# Tuning a nanobody against initiation factor IF-3

The target is translation initiation factor IF-3 from Chitinophagaceae, a protein that helps bacterial ribosomes begin translation. The sequence used may cover just one domain.

Target sequence: MTAPQNPGGGFSRPPGNNPRPPFSGPRRDGFRGKLPPRKEPEHRINNLIRSPQVRLVGDNVEVGIYSIQEAIRLSQEQGLDLVEISPNVDPPVCKIIDYNKFLYDKKKKEKEKKRKNF

Starting nanobody, 122 residues: DVQLVESGGGSVQAGGSLRLSCAASGRNMSNYRMAWFRQAPGKEREFVVAIFWKNGSTSYADSVKGRFTISVDNAKDTVYLQMNSLKPEDTAVYYCAARRVVVGRGGYFQYWGLGTQVTVSS

The site on the target includes helical residues Gln76 to Gln78 and Asn100 to Lys107, Asp81 on a strand, and loop residues such as Gly79, Leu80 and Asp98. Numbering runs sequentially along each chain and follows no antibody scheme. Residues belong to the binder unless identified as the target's.

Every structure and outcome here comes from computer prediction, with nothing measured in the laboratory. Each round is compared with the reference, the best design up to that point.

## Round 1: Asn55Ser and Arg99Thr

What happens with Asn55Ser in CDR2 and Arg99Thr in CDR3? The variant ranks far worse, with no reliable pose. Asn55 only grazes target Gln78 in the reference, while Arg99 forms a salt bridge with target Asp81. Threonine cannot supply that charge, a likely cost, though the two swaps are not separated.

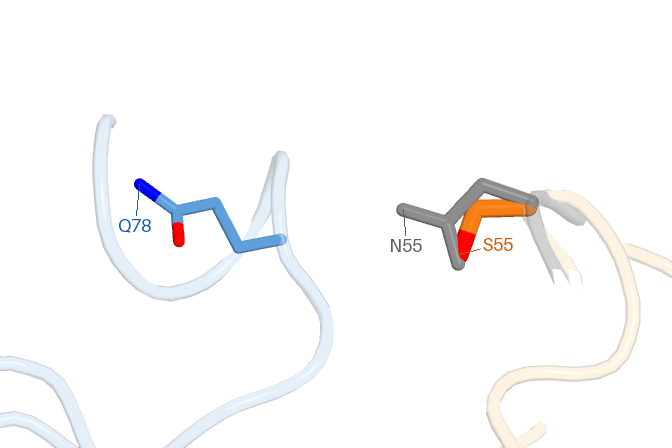
Asn55Ser near target Gln78, with the variant laid onto the earlier pose; in close-ups the old side chain is gray, the new one orange and target residues blue. Only one of the repeated predictions is pictured each time, with dashes for its possible hydrogen bonds; the description keeps to bonds found in a majority of the models.

## Round 2: Ala50Ile and Phe109Trp

How do Ala50Ile in CDR2 and Phe109Trp in CDR3 fare? They rank far worse, and the model cannot place the binder confidently. Ala50 lightly touches target Asp98, as Phe109 does target Asn100. Both replacements are larger, so crowding at either position is possible.

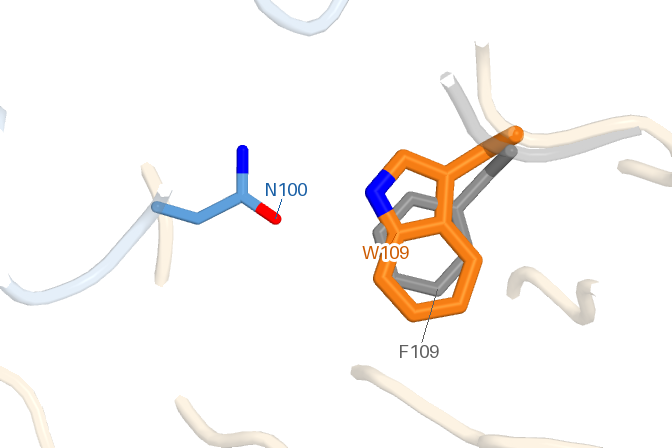
Phe109Trp near target Asn100, with the variant laid onto the earlier pose.

## Round 3: Phe52Leu and Gly104Ser

What comes of Phe52Leu in CDR2 with Gly104Ser in CDR3? The result ranks far worse and has no dependable pose. Phe52 rests against target Gln78 and Gly79, whereas Gly104 just brushes target Asn47. A flat ring may cover that surface better than branched leucine, but either swap could be responsible.

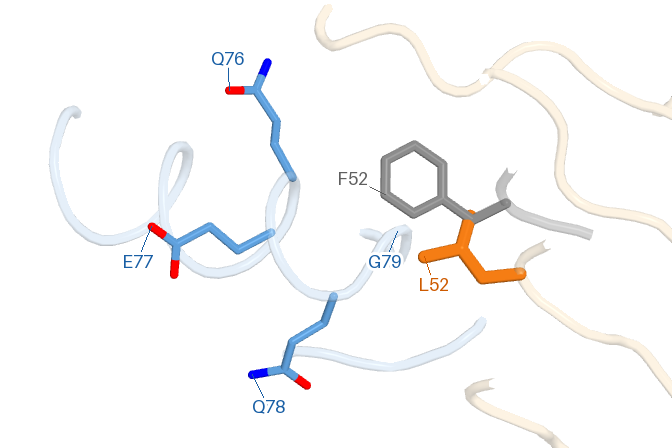
Phe52Leu with target Gln76, Glu77, Gln78 and Gly79.

## Round 4: Phe52Arg

Where does Phe52Arg alone leave the design? It ranks worse, without a confident placement. A flexible, charged chain replaces the ring that lies on target Gln78 and Gly79. Glycine leaves the backbone exposed, and a rigid aromatic face probably suits that surface better.

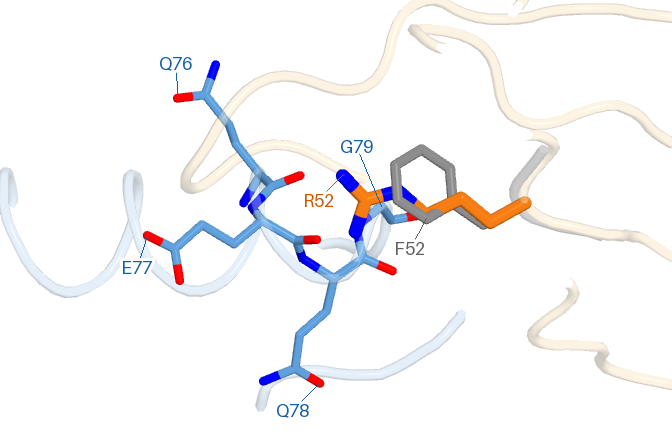
Phe52Arg near target Gln76 to Gly79, with the variant laid onto the earlier pose.

## Round 5: Arg33Asn and Asn55Thr

What about Arg33Asn in CDR1 with Asn55Thr? This pair ranks worse, and its pose is uncertain. Arg33 hydrogen-bonds to the backbone of target Gly79 and forms a salt bridge with target Asp81. Asparagine lacks both the reach and the charge, although the change at 55, beside target Gln78, may also contribute.

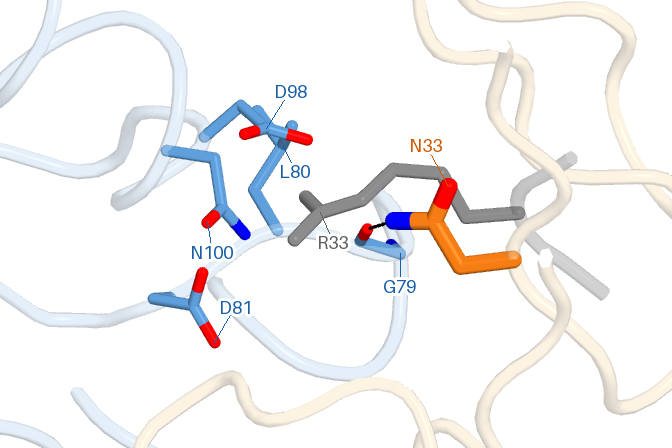
Arg33Asn with target Gly79, Leu80, Asp81, Asp98 and Asn100.

## Round 6: Phe52Val and Gln110Pro

How does the design respond to Phe52Val and, in CDR3, Gln110Pro? It ranks far worse, with no trustworthy pose. Valine offers less surface than phenylalanine for covering target Gln78 and Gly79. Gln110 has no stable target contact, but proline could distort its loop.

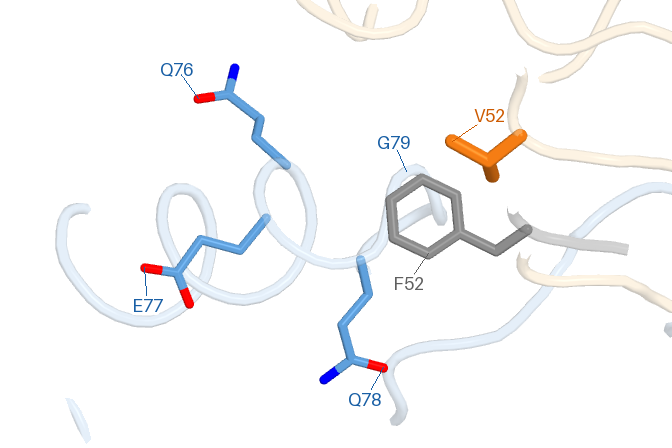
Phe52Val with target Gln76 to Gly79.

## Round 7: Gln110Asp

What does Gln110Asp do? It ranks better and becomes the reference. Where glutamine has no lasting contact, aspartate grazes target Gly9, and the pose shifts. So faint a contact does not explain the gain.

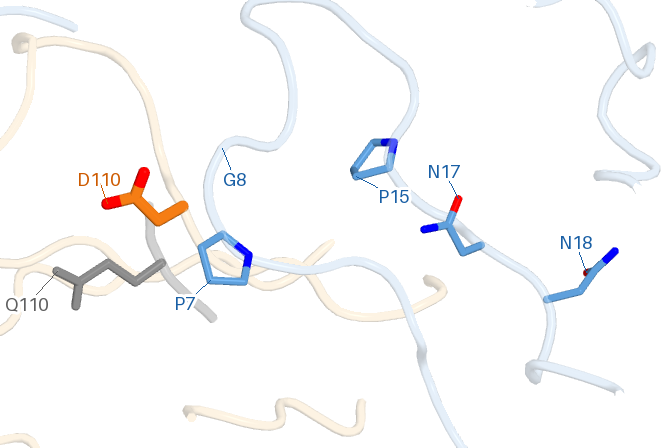
Gln110Asp with target Pro7, Gly8, Pro15, Asn17 and Asn18.

## Round 8: Arg99His, Val102Pro and Arg105Val

What follows from Arg99His, Val102Pro and Arg105Val, all in CDR3? The trio ranks far worse and cannot be placed reliably. In the reference, Arg99 pairs with target Asp81, Val102 sits against target Gln76, and Arg105 skims target Ile45. Short, mostly neutral histidine is a poor salt-bridge partner, and proline restricts the backbone, so several causes are plausible.

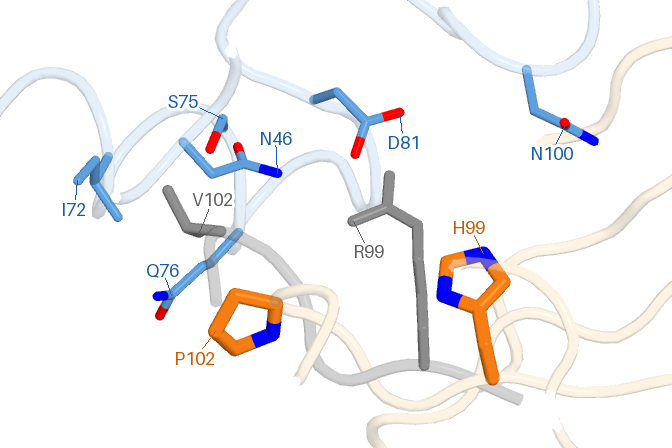
Val102Pro and Arg99His with target Asn46, Ile72, Ser75, Gln76, Asp81 and Asn100.

## Round 9: Phe109Tyr

Does Phe109Tyr change the standing? It ranks about the same, so the reference stays. Tyrosine keeps the light touch on target Asn100 and adds one on target Asp98.

As the pose shifts, Val103 settles against target Ile72 and Gln76. However, Val102 leaves target Gln76, and Ser57 and Ser59 lose hydrogen bonds to the target's Gln78 backbone and Asp98, respectively. These changes may cancel.

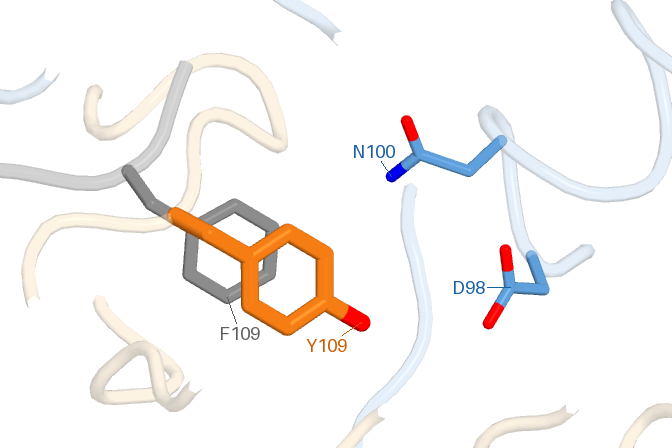
Phe109Tyr with target Asp98 and Asn100.

## Round 10: Ser59Val and Tyr111Trp

How do Ser59Val in CDR2 and Tyr111Trp in CDR3 compare? They rank roughly level and are not kept. Valine still rests on target Asp98 and Lys101 but lacks serine's hydroxyl for bonding to the aspartate. Trp111 brushes target Phe31, where tyrosine has no steady partner.

In the shifted pose, Phe37 meets target Asn100, perhaps offsetting the lost hydrogen bonds from Ser57 to target Gln78 and from Tyr60 to target Lys101.

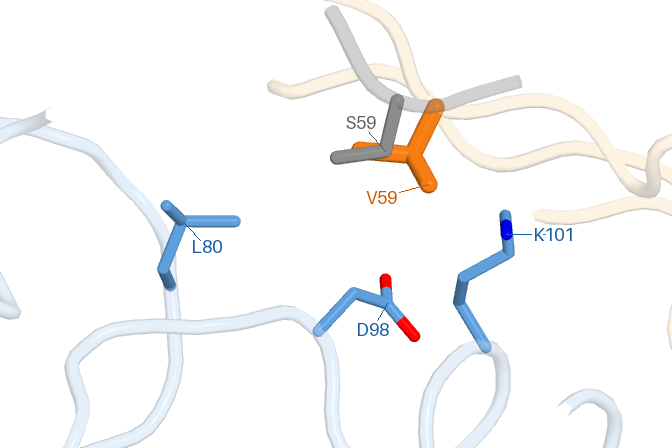
Ser59Val with target Leu80, Asp98 and Lys101.

## Round 11: Ser57Ile and Tyr108Glu

What is the effect of Ser57Ile in CDR2 with Tyr108Glu in CDR3? The pair ranks better, and both swaps carry forward. Position 57 trades a hydrogen bond to the backbone of target Gln78 for nonpolar packing on that residue. Tyr108 lies against target Phe11 and Lys39 and bonds to the latter's backbone, while glutamate finds no stable partner.

The pose moves, and Val102 stops packing against target Gln76. Isoleucine's packing or glutamate's charge, near a basic target segment, might outweigh the losses.

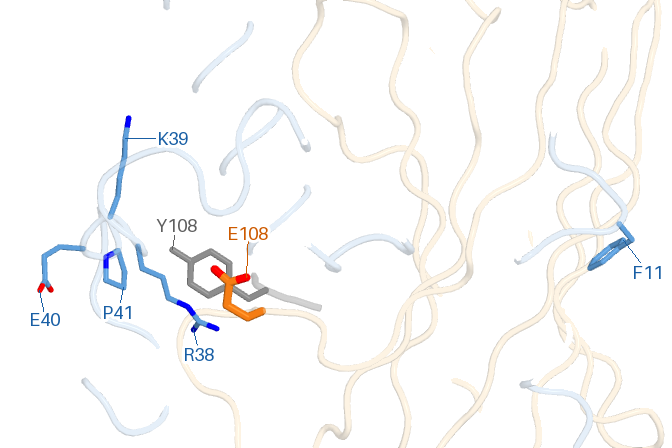
Tyr108Glu with target Phe11, Arg38, Lys39, Glu40 and Pro41.

## Round 12: Arg99Glu and Gly106Pro

Where do Arg99Glu and Gly106Pro, both in CDR3, land? They rank far worse, with no convincing pose. Glutamate would be expected to repel target Asp81, arginine's salt-bridge partner. Gly106 only grazes target Ile45, but proline there could also remove needed flexibility.

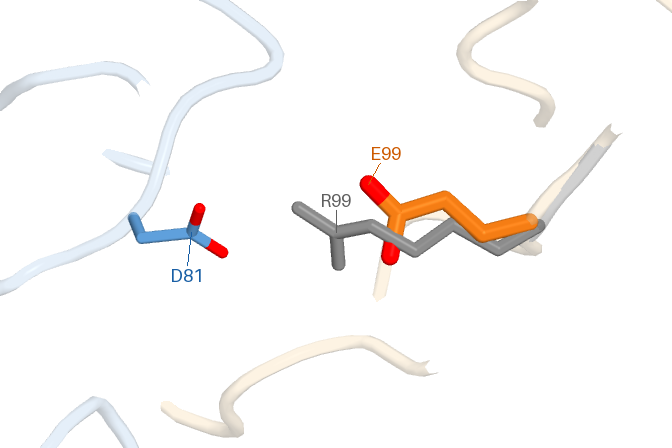
Arg99Glu near target Asp81, with the variant laid onto the earlier pose.

## Round 13: Asn55Gly

What happens with Asn55Gly by itself? The design ranks worse. In this reference Asn55 hydrogen-bonds to the backbone of target Glu77, while glycine makes no lasting contact. The pose shifts, bringing Val103 onto target Asn47 and breaking the bond from Ser63 to target Tyr104. The asparagine probably helps hold CDR2 in place.

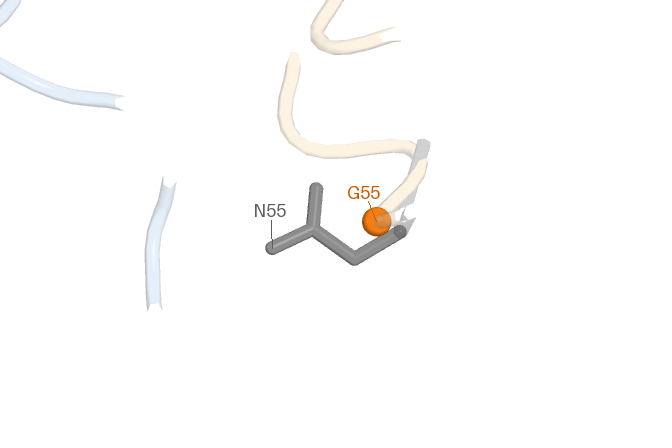
Asn55Gly, with the old binder laid onto the new pose and no target residue near enough to draw.

## Round 14: Val102Ile, Gly104Ser and Phe109Tyr

How does CDR3 take Val102Ile, Gly104Ser and Phe109Tyr together? The variant ranks better and takes over as the reference. Position 102 exchanges a backbone hydrogen bond with target Gln76 for a faint touch on target Asn46. Position 104 brushed target Asn46 and Asn47 and now reaches only the latter. Tyr109 grazes target Asp98 as well as Asn100.

With the shifted pose, Val103 packs against target Asn47 and Gln76, so the gain may reflect a reseated loop. Phe109Tyr alone was neutral earlier, and Gly104Ser appeared in a losing pair, so context seems to matter.

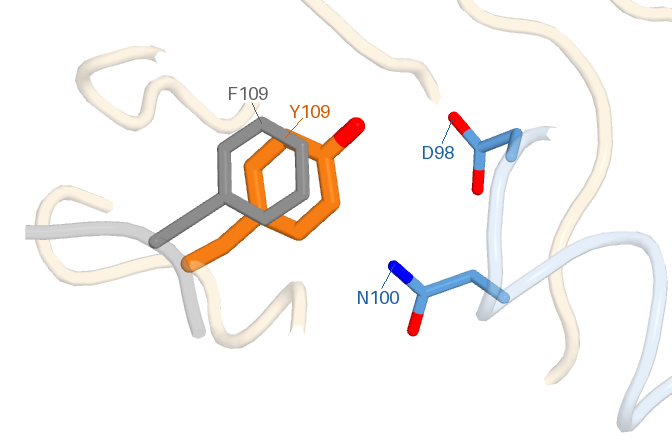
Phe109Tyr with target Asp98 and Asn100.

## Round 15: Asn55Asp and Tyr111Ile

What do Asn55Asp and Tyr111Ile bring? They rank far worse, leaving the pose unresolved. Aspartate lacks the amide donor with which Asn55 can bond to the backbone of target Glu77, and it puts like charges close together. Tyr111 has no steady target contact, though isoleucine could disturb the nanobody itself.

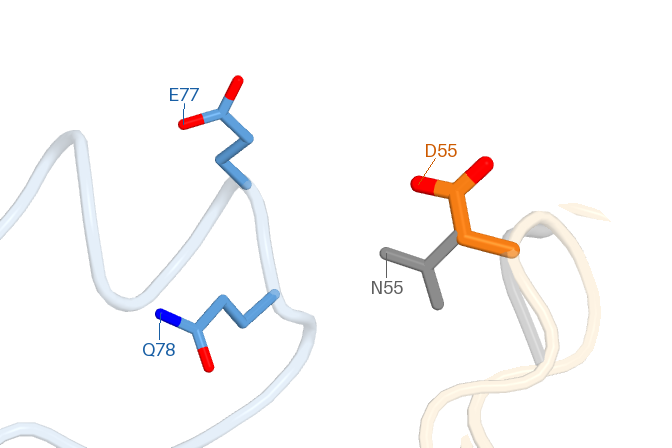
Asn55Asp near target Glu77 and Gln78, with the variant laid onto the earlier pose.

## Round 16: Ile57Glu, Ser59Tyr and Gly107Arg

How do Ile57Glu and Ser59Tyr fare alongside Gly107Arg in CDR3? The combination ranks far worse and yields no credible pose. Ile57 lies on target Gln78, Ser59 fits against target Asp98 and Lys101, and the Gly107 backbone bonds to target Asn100. Added charge or bulk could upset any of these.

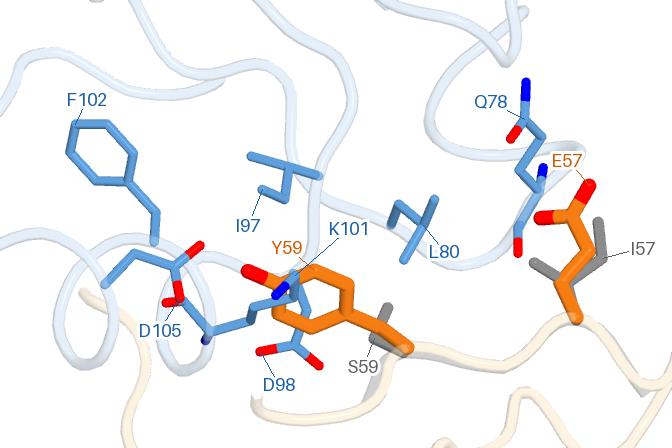
Ser59Tyr and Ile57Glu near target Gln78, Leu80, Asp98, Lys101 and their neighbors, with the variant laid onto the earlier pose.

## Round 17: Arg100Asp and Val103Lys

What results from Arg100Asp and Val103Lys in CDR3? This design ranks better and becomes the reference. Neither arginine nor aspartate at 100 holds a target contact. Val103 packs against target Asn46, Asn47, Ile72 and Gln76, whereas lysine engages nothing steadily. The pose shifts, and the contacts leave the improvement unexplained.

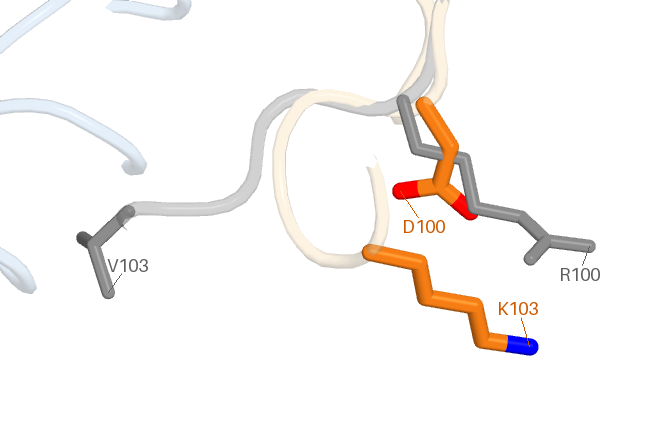
Val103Lys and Arg100Asp, with the old binder laid onto the new pose and no target residue near enough to draw.

## Round 18: Gly107Lys and Tyr109Trp

How do Gly107Lys and Tyr109Trp turn out? They rank far worse. In an altered pose, position 107 gives up its backbone hydrogen bond to target Asn100 and leans on target Ile45. Tryptophan bonds to and packs against target Asn100, which tyrosine only grazes. Those new contacts do not ensure a better fit: the loop may need glycine's flexibility, or the larger ring may displace it.

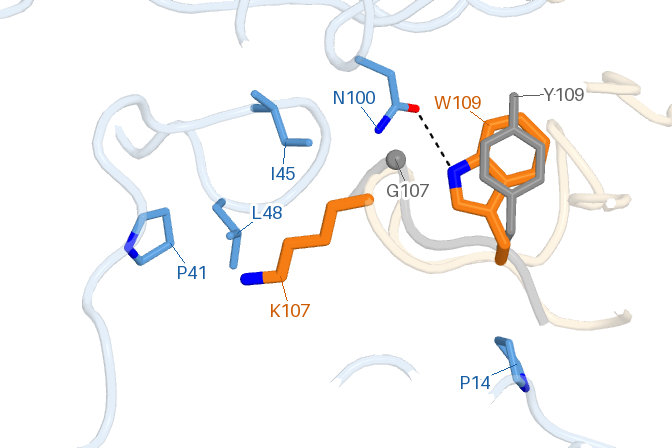
Gly107Lys and Tyr109Trp with target Pro14, Pro41, Ile45, Leu48 and Asn100, the old binder laid onto the new pose.

## Round 19: Ser59Val and Val101Thr

What comes of Ser59Val with Val101Thr in CDR3? The pair ranks far worse. Position 59 still contacts target Asp98 and Lys101. Val101 sits on target Gln76 and Gly79, but the more polar threonine only skims the glycine.

As the pose moves, Arg33 meets target Leu80, Ile57 leaves it, and Tyr60 loses its backbone bond to target Lys101. Ser59Val was tolerated in round 10, which casts suspicion on Val101Thr, although the background differs.

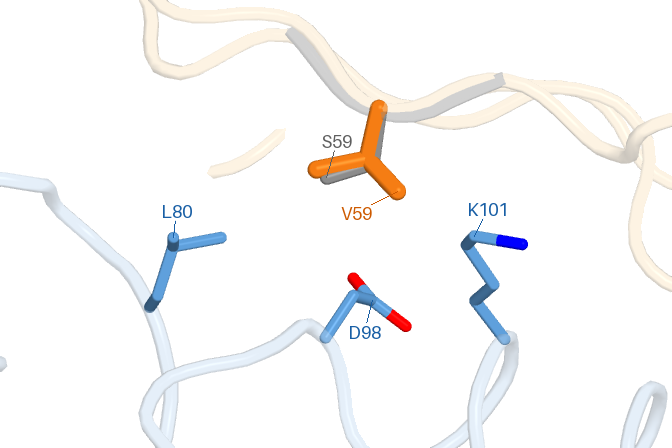
Ser59Val with target Leu80, Asp98 and Lys101, the old binder laid onto the new pose.

## The resulting design

The round 17 design is the overall best, ranking far better than the start, with a confidently predicted interface. It carries Ser57Ile, Arg100Asp, Val102Ile, Val103Lys, Gly104Ser, Tyr108Glu, Phe109Tyr and Gln110Asp.

Final sequence: DVQLVESGGGSVQAGGSLRLSCAASGRNMSNYRMAWFRQAPGKEREFVVAIFWKNGITSYADSVKGRFTISVDNAKDTVYLQMNSLKPEDTAVYYCAARDVIKSRGGEYDYWGLGTQVTVSS

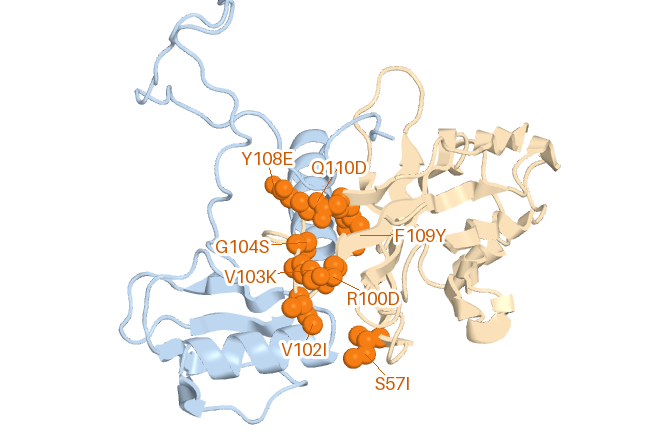
The whole final complex, with the target pale blue, the binder pale orange and side chains that differ from the start as orange spheres.

## What this target wants from a binder

The predictions favor long, positive side chains facing the target's aspartates. In the final model Arg99 pairs with target Asp81, while Arg33 pairs with target Asp98 and bonds to the backbone of target Gly79.

Across target Gln76 to Leu80, they favor an aromatic Phe52, nonpolar Ile57, Val101 and Ile102, and an Asn55 amide to bond with the target's Glu77 backbone. Near target Asp98 to Lys101, they favor a small residue at 59 and glycine at 107.

The framework, never varied here, carries much of the remaining interface. Phe47 covers target Asp98, Asn100, Lys101 and Tyr104, while Tyr60 and Ser63 hydrogen-bond to target Lys101 and Tyr104, respectively. Acidic Glu44 and Asp62 pair with target Lys107 and Lys101, much as Glu108 in CDR3 pairs with target Arg38.

The predictions disfavor replacing Arg33, Phe52, Asn55 or Arg99, putting proline in CDR3, and using threonine at 101, long basic residues at 107 or tryptophan at 109. Only the warnings at 52 and 55 rest on single swaps, so the others are less certain.